Student: A tryptophan sits on a helix in this nanobody's site on endonuclease YncB, a thermonuclease-family protein from Rhodobacterales.

The target is: MINARPSRKLARLALAVFGLTLASTAIGAPRKIEGSVNKVRDVDTIVAVGTPVGLNGVDGAELGTKVGQDTRRWMLYHLRDKIVACDLSGERTCDRWVGECYLDRVDIGAASIAAGYALDCPRYSGGRYKGLEAPSAKSRIKRAKYCN

The starting nanobody is: EVQLVESGGGVVQPGGSLRLSCAASGFTISSYTMYWYRQAAGIERELIASIFSDGDTLYVDSVKGRFTISRDNSENTMYLQMNSLRAEDTGLYYCARLKPVSPSDGPLTRENYAYWGQGTLVTVSS

Folding the sequences together gives this model.
């Protein structure tokens, strides 16, 4: 039977197609993204590659304040025309994924805190950024109650 | 081993100029964002200027228009040109490269979040 060889190959191809279907159904939340920053909502929230990311453990001032506007502007200039890489934890809050993002291999949350534009949020960071907080930031920014 | 060595500090009069250098070894300076920090007496050091791998720069308001960060990739050296110096610019100036960090790295400190030089002292006095 000439068809016996094609039937065995077709059966293996059918199993491979079935396996690809199973892999497609296993698609979950994005874990890693890399690309352009589309928008900076504030110093602790950016949109990268169409994905809203909340920077884990970073507490910025509210946009309704001058400090909040200044800190958003800093992050906007920090990231403008740059490529970021983000690792997403799989946790979501409302419309965004919790993650850490890097510019030139530097955690941009850490950079914003060290620059004096944000504070550590220990509830979510475990205190990871506390040692980076600038004195001027601690006097200008009120830490959100939920960060403790 | 990553090393940073600052130089060029000294005593200048108000309105004067000074150029600081940061010689880097153990890495390619153009592959990382590089920073200048300033530490006034009794205060923790704070960021004043940044230069990104693509050459873009960012300054805090207190130095914008007066200070210029630059680098020479062939010399693997970063610079801070400081013009129109004021008394409040007095302090110890550090260059830094931040380290890659992750949630699993634990608490960050000044010692573990960056590589630092020993600093160079700038004194602005009459």
């Amino acid at each position: 039977m000439i068809n016996a060889r094609p039937s065995r190959k077709l059966a293996r191809l059918a199993l491979a197609v079935f396996g690809l279907t199973l892999a497609s159904t296993a698609i979950g939340a994005p874990r890693k993204i890399e690309g352009s920053v589309n928008k900076v909502r504030d110093v602790d929230t950016i949109v990268a590659v169409g994905t809203p990311v909340g920077l884990n453990g970073v507490d910025g001032a509210e946009l309704g304040t001058k400090v909040g506007q200044d800190t958003r502007r800093w992050m906007l200039y920090h990231l403008r025309d740059k490529i970021v890489a983000c690792d997403l934890s799989g946790e979501r809050t409302c419309d965004r994924w919790v993650g850490e993002c890097y510019l030139d291999r530097v955690d941009i949350g850490a950079a914003s805190i060290a620059a004096g534009y944000a504070l550590d949020c220990p509830r979510y960071s475990g205190g990871r950024y506390k040692g980076l907080e600038a004195p001027s930031a601690k006097s200008r920014i009120k830490r959100a109650k939920y960060c403790n | 081993e990553v090393q940073l060595v600052e130089s060029g500090g000294g005593v200048v009069q108000p309105g004067g100029s000074l150029r600081l250098s940061c010689a880097a070894s153990g890495f390619t300076i153009s592959s990382y964002t590089m920073y200048w920090y300033r530490q006034a007496a009794g205060i923790e050091r704070e960021l004043i200027a940044s230069i990104f791998s693509d050459g873009d720069t960012l300054y805090v308001d207190s130095v914008k228009g007066r200070f210029t960060i630059s680098r020479d990739n062939s010399e693997n050296t970063m610079y801070l040109q400081m013009n129109s110096l004021r008394a409040e610019d007095t302090g110890l100036y550090y260059c830094a490269r931040l380290k890659p960090v992750s949630p699993s790295d634990g608490p960050l400190t000044r010692e573990n979040y960056a590589y630092w030089g020993q600093g160079t002292l700038v004194t602005v006095s009459s």

How should I read the comparisons?

Tutor: All structures and binding effects here are computed, and only experiments could confirm them. Each mutant is compared with the parent sequence, the best nanobody so far. Numbering is sequential along each chain.

Student: In CDR2, F52 rests against target H78, and L58 against target W74. What does F52Y+L58A do?

Tutor: Predicted affinity decreases, and no reliable pose emerges. Alanine may leave the tryptophan uncovered, though either mutation could be responsible.

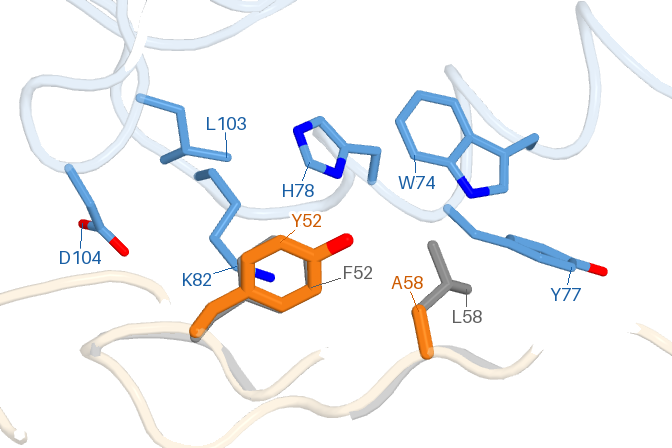
F52Y+L58A is overlaid on the parent pose near target W74 and H78, with old side chains gray, new ones orange and target residues blue. Throughout, dashed lines are the polar contacts of just the one model drawn; the text follows the consensus of the predictions, so the two can differ.

Student: In CDR3, S104 has no steady contact, while Y113 meets target A114 and L132. What about S104G+Y113F?

Tutor: The calculation favors it, so both mutations enter the parent sequence. G104 grazes target R128, and F113 adds target V106, A110 and A111 to the existing contacts. Without the hydroxyl, the ring probably settles better into this nonpolar patch.

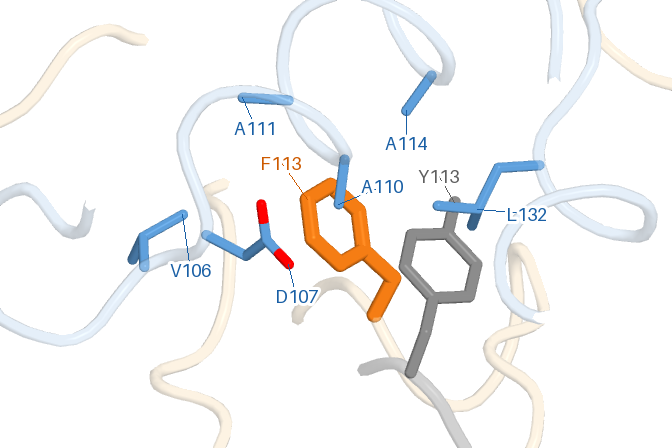
Y113F is shown with target V106, A110, A111, A114 and L132.

Student: CDR3's L108 touches target Y129 and L132 and pairs backbones with R128. Binder R110 hydrogen-bonds to the target backbone at A114, L132 and E133. And L108P+R110A?

Tutor: Predicted affinity decreases sharply, with no dependable pose. Proline lacks a backbone NH and alanine's side chain cannot hydrogen-bond, so both anchors may fail.

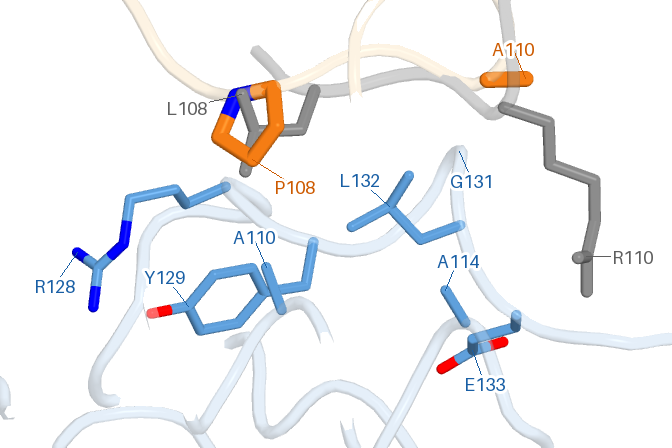
L108P+R110A appears beside target A114, R128, Y129 and L132.

Student: Binder L58 now lies against target R73, W74 and Y77, with binder F113 in the nonpolar patch. How does L58E+F113Y fare?

Tutor: Predicted affinity is about unchanged, so the parent sequence stays. E58 hydrogen-bonds to target W74 and H78, and binder D54 gains a salt bridge to target K82, while Y113 keeps only target A110 and L132. Polar gains may offset lost packing.

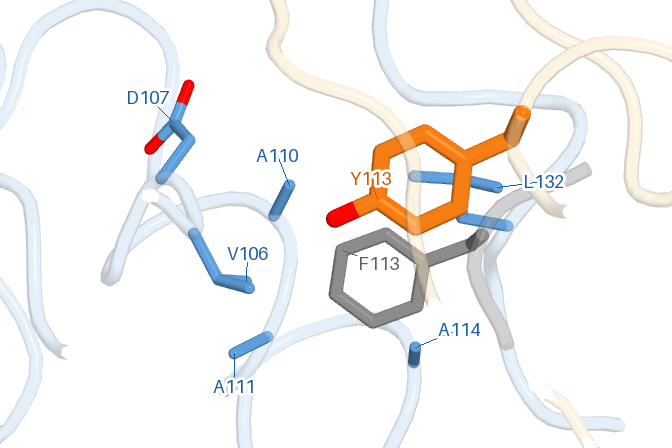
F113Y is drawn with target A110, A111, A114 and L132.

Student: In CDR3, K99 brushes target V106 and P100 leans on target R105. What happens with K99W+P100W?

Tutor: It is strongly disfavored by the calculation, and its placement is uncertain. Two bulky rings and the loss of proline could distort the loop.

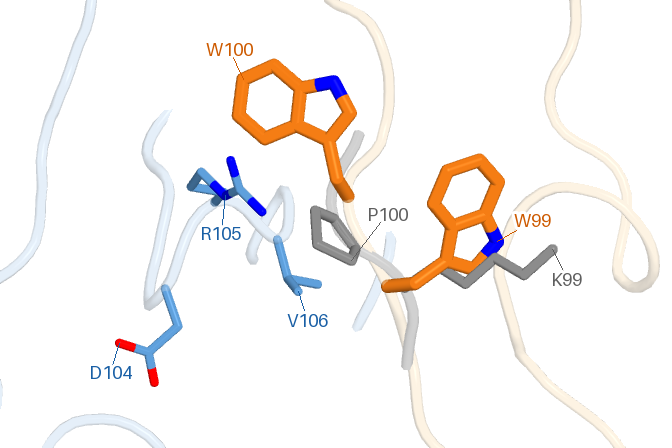
K99W+P100W is shown near target R105 and V106.

Student: Binder F52 contacts target W74, Y77 and H78, and CDR3's S102 grazes target R128. What of F52L+S102R?

Tutor: That is expected to hurt. No trustworthy pose shows why, but leucine gives up an aromatic face, and arginine might repel target R128.

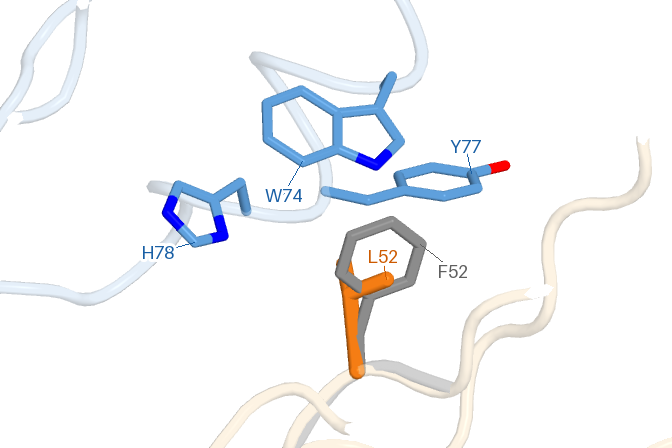
F52L is overlaid on the parent pose beside target W74, Y77 and H78.

Student: CDR2's S53 hydrogen-bonds to target K82, and binder L58 still meets target R73, W74 and Y77. And S53Q+L58W?

Tutor: Predicted affinity decreases greatly, without a reliable pose. Both side chains grow, so crowding is plausible.

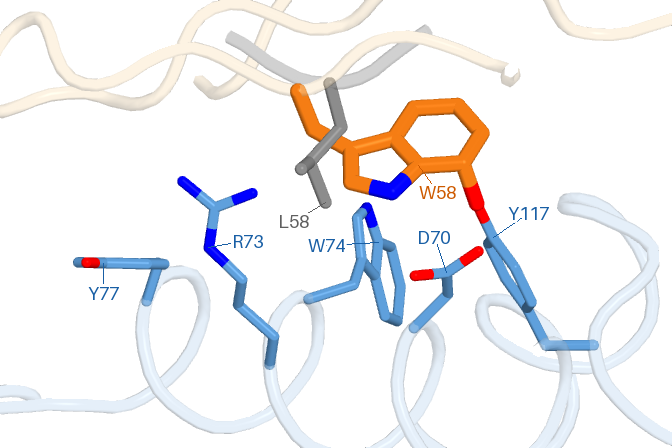
L58W appears with target R73, W74, Y77 and Y117.

Student: Binder F52 sits against those three target rings, while CDR3's V101 touches target Y102 and D107 and pairs backbones with R105. What does F52H+V101I give?

Tutor: Predicted affinity increases, and both mutations are carried forward. H52 contacts target Y77 and K82, its backbone hydrogen-bonding to Y77, while I101 keeps the backbone pairing. Binder S50 and D56 also gain hydrogen bonds to target Y77. A smaller, polar ring may let CDR2 close around that tyrosine, though neither mutation is tested alone.

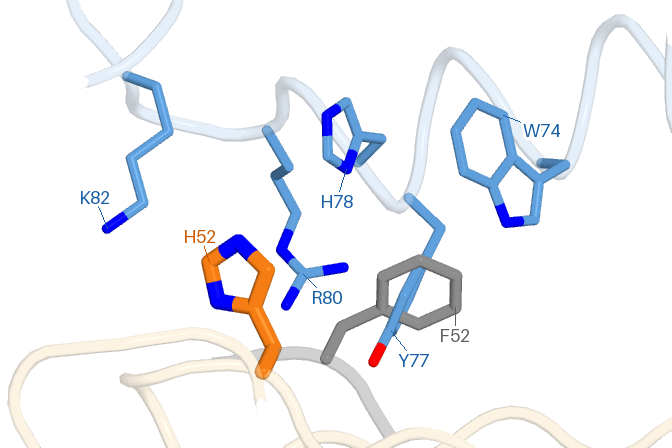
F52H is shown with target Y77, H78 and K82.

Student: Binder S102 skims target Y102 and R128, and binder F113 covers target A110, A111, A114 and L132. How about S102H+F113V?

Tutor: It is expected to hurt badly. H52's backbone bonds to target R128, but V113 reaches only target L132, and framework E46 loses target A134 through S136. Valine is probably too short to fill the patch.

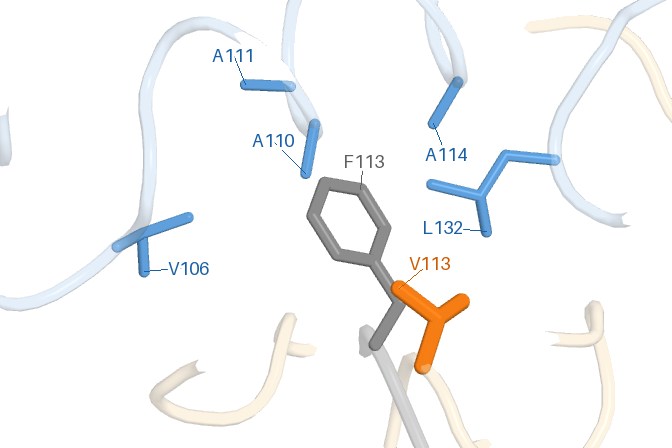
F113V is drawn beside target A110, A111, A114 and L132.

Student: CDR2's D56 bonds to target Y77 and forms a salt bridge with R80. In CDR3, D105's backbone bonds to target R128. And D56E+D105P?

Tutor: The calculation disfavors it. E56 still touches target Y77 but loses the hydrogen bond and salt bridge, perhaps because its longer chain misplaces the charge. P105 only grazes target R128, although the neighboring binder glycines take over the backbone bonding.

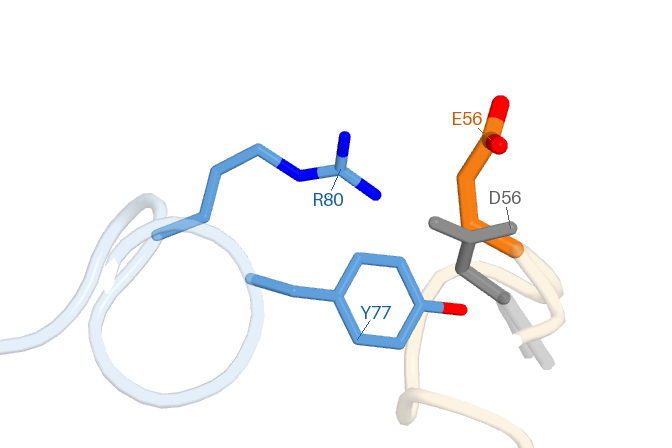
D56E appears next to target Y77 and R80.

Student: Binder L58 touches target W74 and Y77, and binder R110 now bonds to the target backbone at G131 and E133. What comes of L58F+R110Y?

Tutor: It is expected to help, and both mutations join the parent sequence. F58 additionally reaches target Y117. Y110 lies on target L132 and hydrogen-bonds to the backbone there and at A114, while framework D61 gains a salt bridge to target R73. Phenylalanine plausibly suits the aromatic cluster, and tyrosine combines packing with bonding, but their shares are unknown.

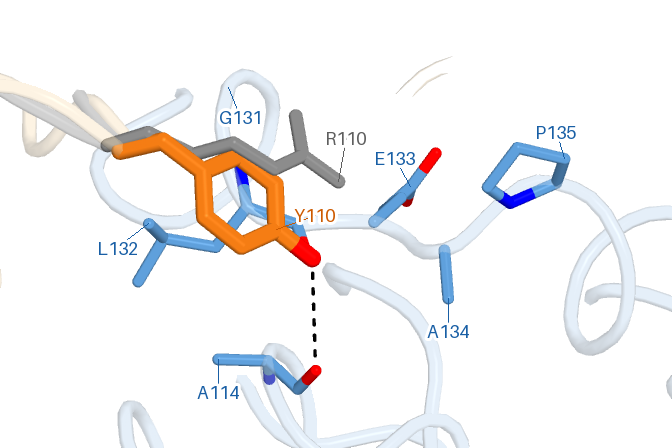
R110Y is shown with target A114, G131, L132 and E133.

Student: Binder F58 spans target W74, Y77 and Y117, and binder L108 still meets target R128, Y129 and L132. What about F58I+L108Y?

Tutor: There is a large decrease in predicted affinity. Y108 adds a hydrogen bond to target D107, but I58 retains only target W74, and framework E46 loses contacts at target A134 through S136. The local gain apparently cannot repay those losses.

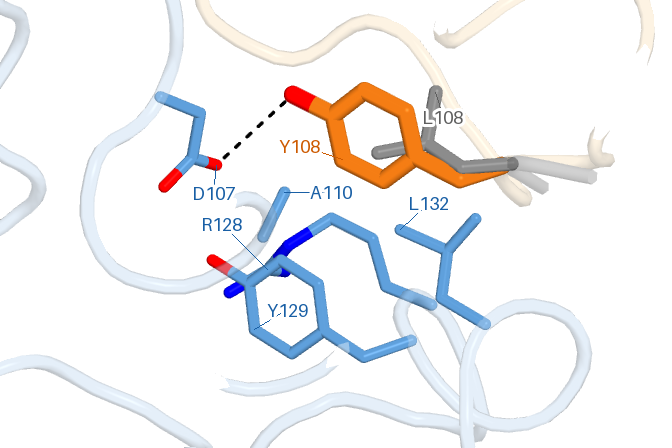
L108Y is drawn among target D107, R128, Y129 and L132.

Student: In CDR2, I51's backbone bonds to target Y77, while binder K99 only brushes target V106. And I51M+K99N?

Tutor: The calculation strongly disfavors it and gives no dependable pose. The contacts don't explain this, though these side chains might support the nanobody's own shape.

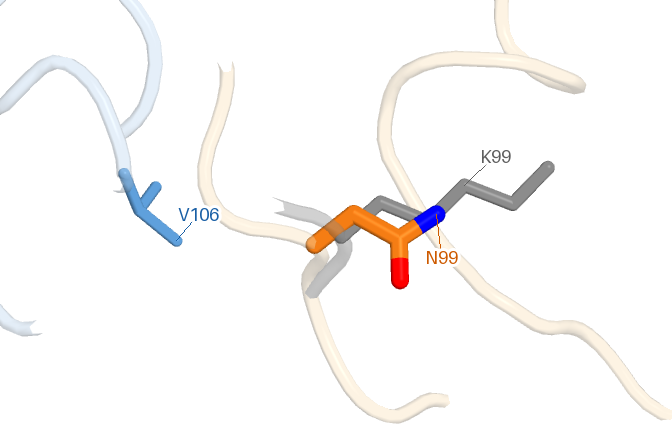
K99N is overlaid on the parent pose near target V106.

Student: CDR2's S50 hydrogen-bonds to target Y77 through both backbone and side chain, and CDR3's P107 skims target R128. How does S50R+P107Y do?

Tutor: Predicted affinity decreases steeply, leaving the pose unresolved. Arginine may not fit where serine meets the tyrosine, and losing proline could loosen CDR3.

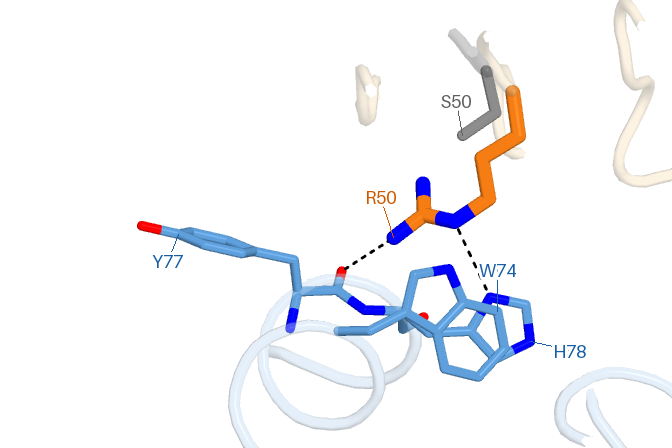
S50R appears with target W74, Y77 and H78.

Student: Binder H52 hydrogen-bonds with target Y77 and touches H78 and K82, while CDR3's T109 grazes target G131 and L132. What does H52F+T109S do?

Tutor: It is expected to hurt considerably. S109 keeps the same light contacts, but F52 meets target Y77 and H78 without hydrogen bonds. Losing histidine's polar ring is the likelier cause.

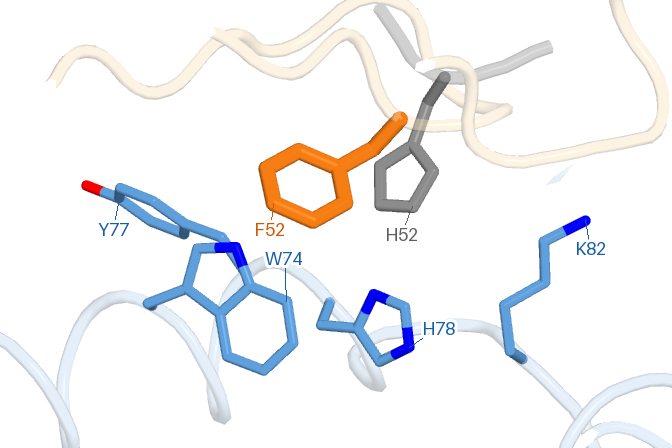
H52F is shown beside target W74, Y77, H78 and K82.

Student: Binder F58 occupies the aromatic cluster, and binder I101 touches target D107 and pairs backbones with R105. And F58Y+I101V?

Tutor: Predicted affinity decreases. Both positions keep their contacts, and Y58 even adds a hydrogen bond to target Y117, so the local picture explains little. Framework D61 loses its salt bridge to target R73, which may contribute.

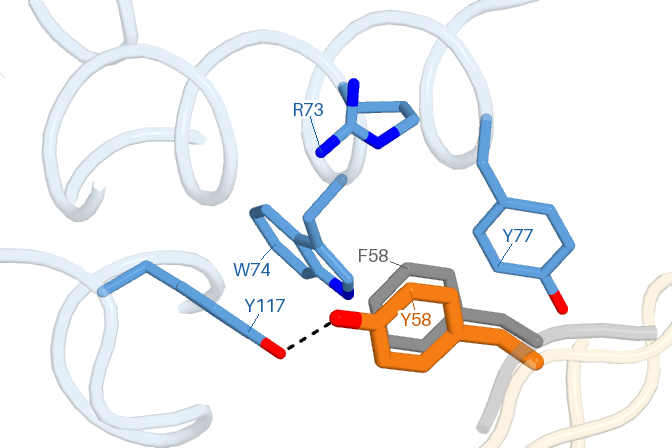
F58Y is drawn with target R73, W74, Y77 and Y117.

Student: With binder H52 bonded to target Y77, and binder I101 to target R105, what happens in H52F+I101V?

Tutor: It is heavily disfavored by the calculation. F52 loses target Y77, and V101 loses the backbone pairing. Both mutants that restore F52 fare very poorly, which suggests the histidine matters.

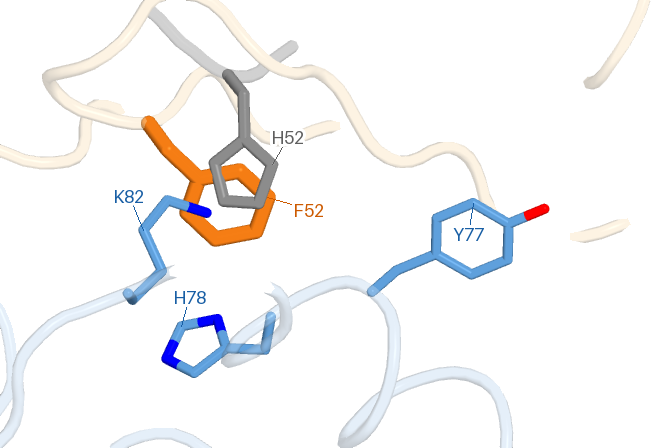
H52F appears near target Y77, H78 and K82.

Student: Which design comes out best overall?

Tutor: The one carrying F52H+L58F+V101I+S104G+R110Y+Y113F. Its predicted affinity is far above the starting nanobody's, and its interface is modelled with confidence.

Its sequence is: EVQLVESGGGVVQPGGSLRLSCAASGFTISSYTMYWYRQAAGIERELIASIHSDGDTFYVDSVKGRFTISRDNSENTMYLQMNSLRAEDTGLYYCARLKPISPGDGPLTYENFAYWGQGTLVTVSS

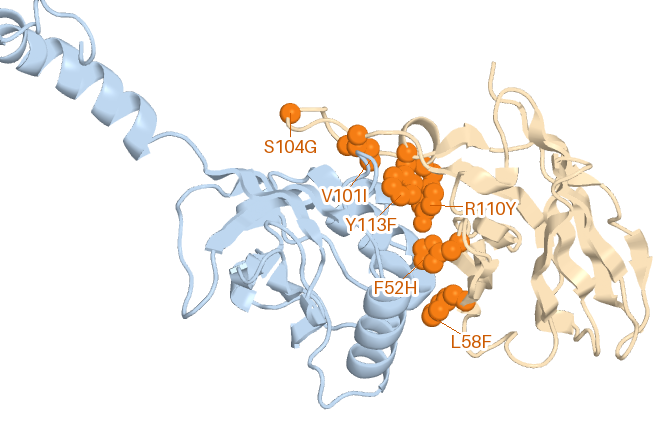
The final complex shows the target in pale blue and the binder in pale orange, with side chains that differ from the start as orange spheres.

Student: So what does this target want from a binder?

Tutor: In CDR2, the predictions favor compact polar residues, S50, H52 and D56, hydrogen-bonding around target Y77, and a phenyl ring at binder 58 spanning target W74, Y77 and Y117. In CDR3, they favor phenylalanine at 113 for the alanine-rich patch, tyrosine at 110 to both pack and bond, and aliphatic I101 and L108 pairing backbones with target R105 and R128. Acidic framework residues complete the interface, E46 at target S136 and D61 at target R73.

Because the mutations come in pairs, these individual preferences are inferences. The predictions argue against shrinking binder 58 or 113, putting bulky residues at 50, 99 or 100, placing proline at 108, or gaining a hydrogen bond at the cost of contacts elsewhere.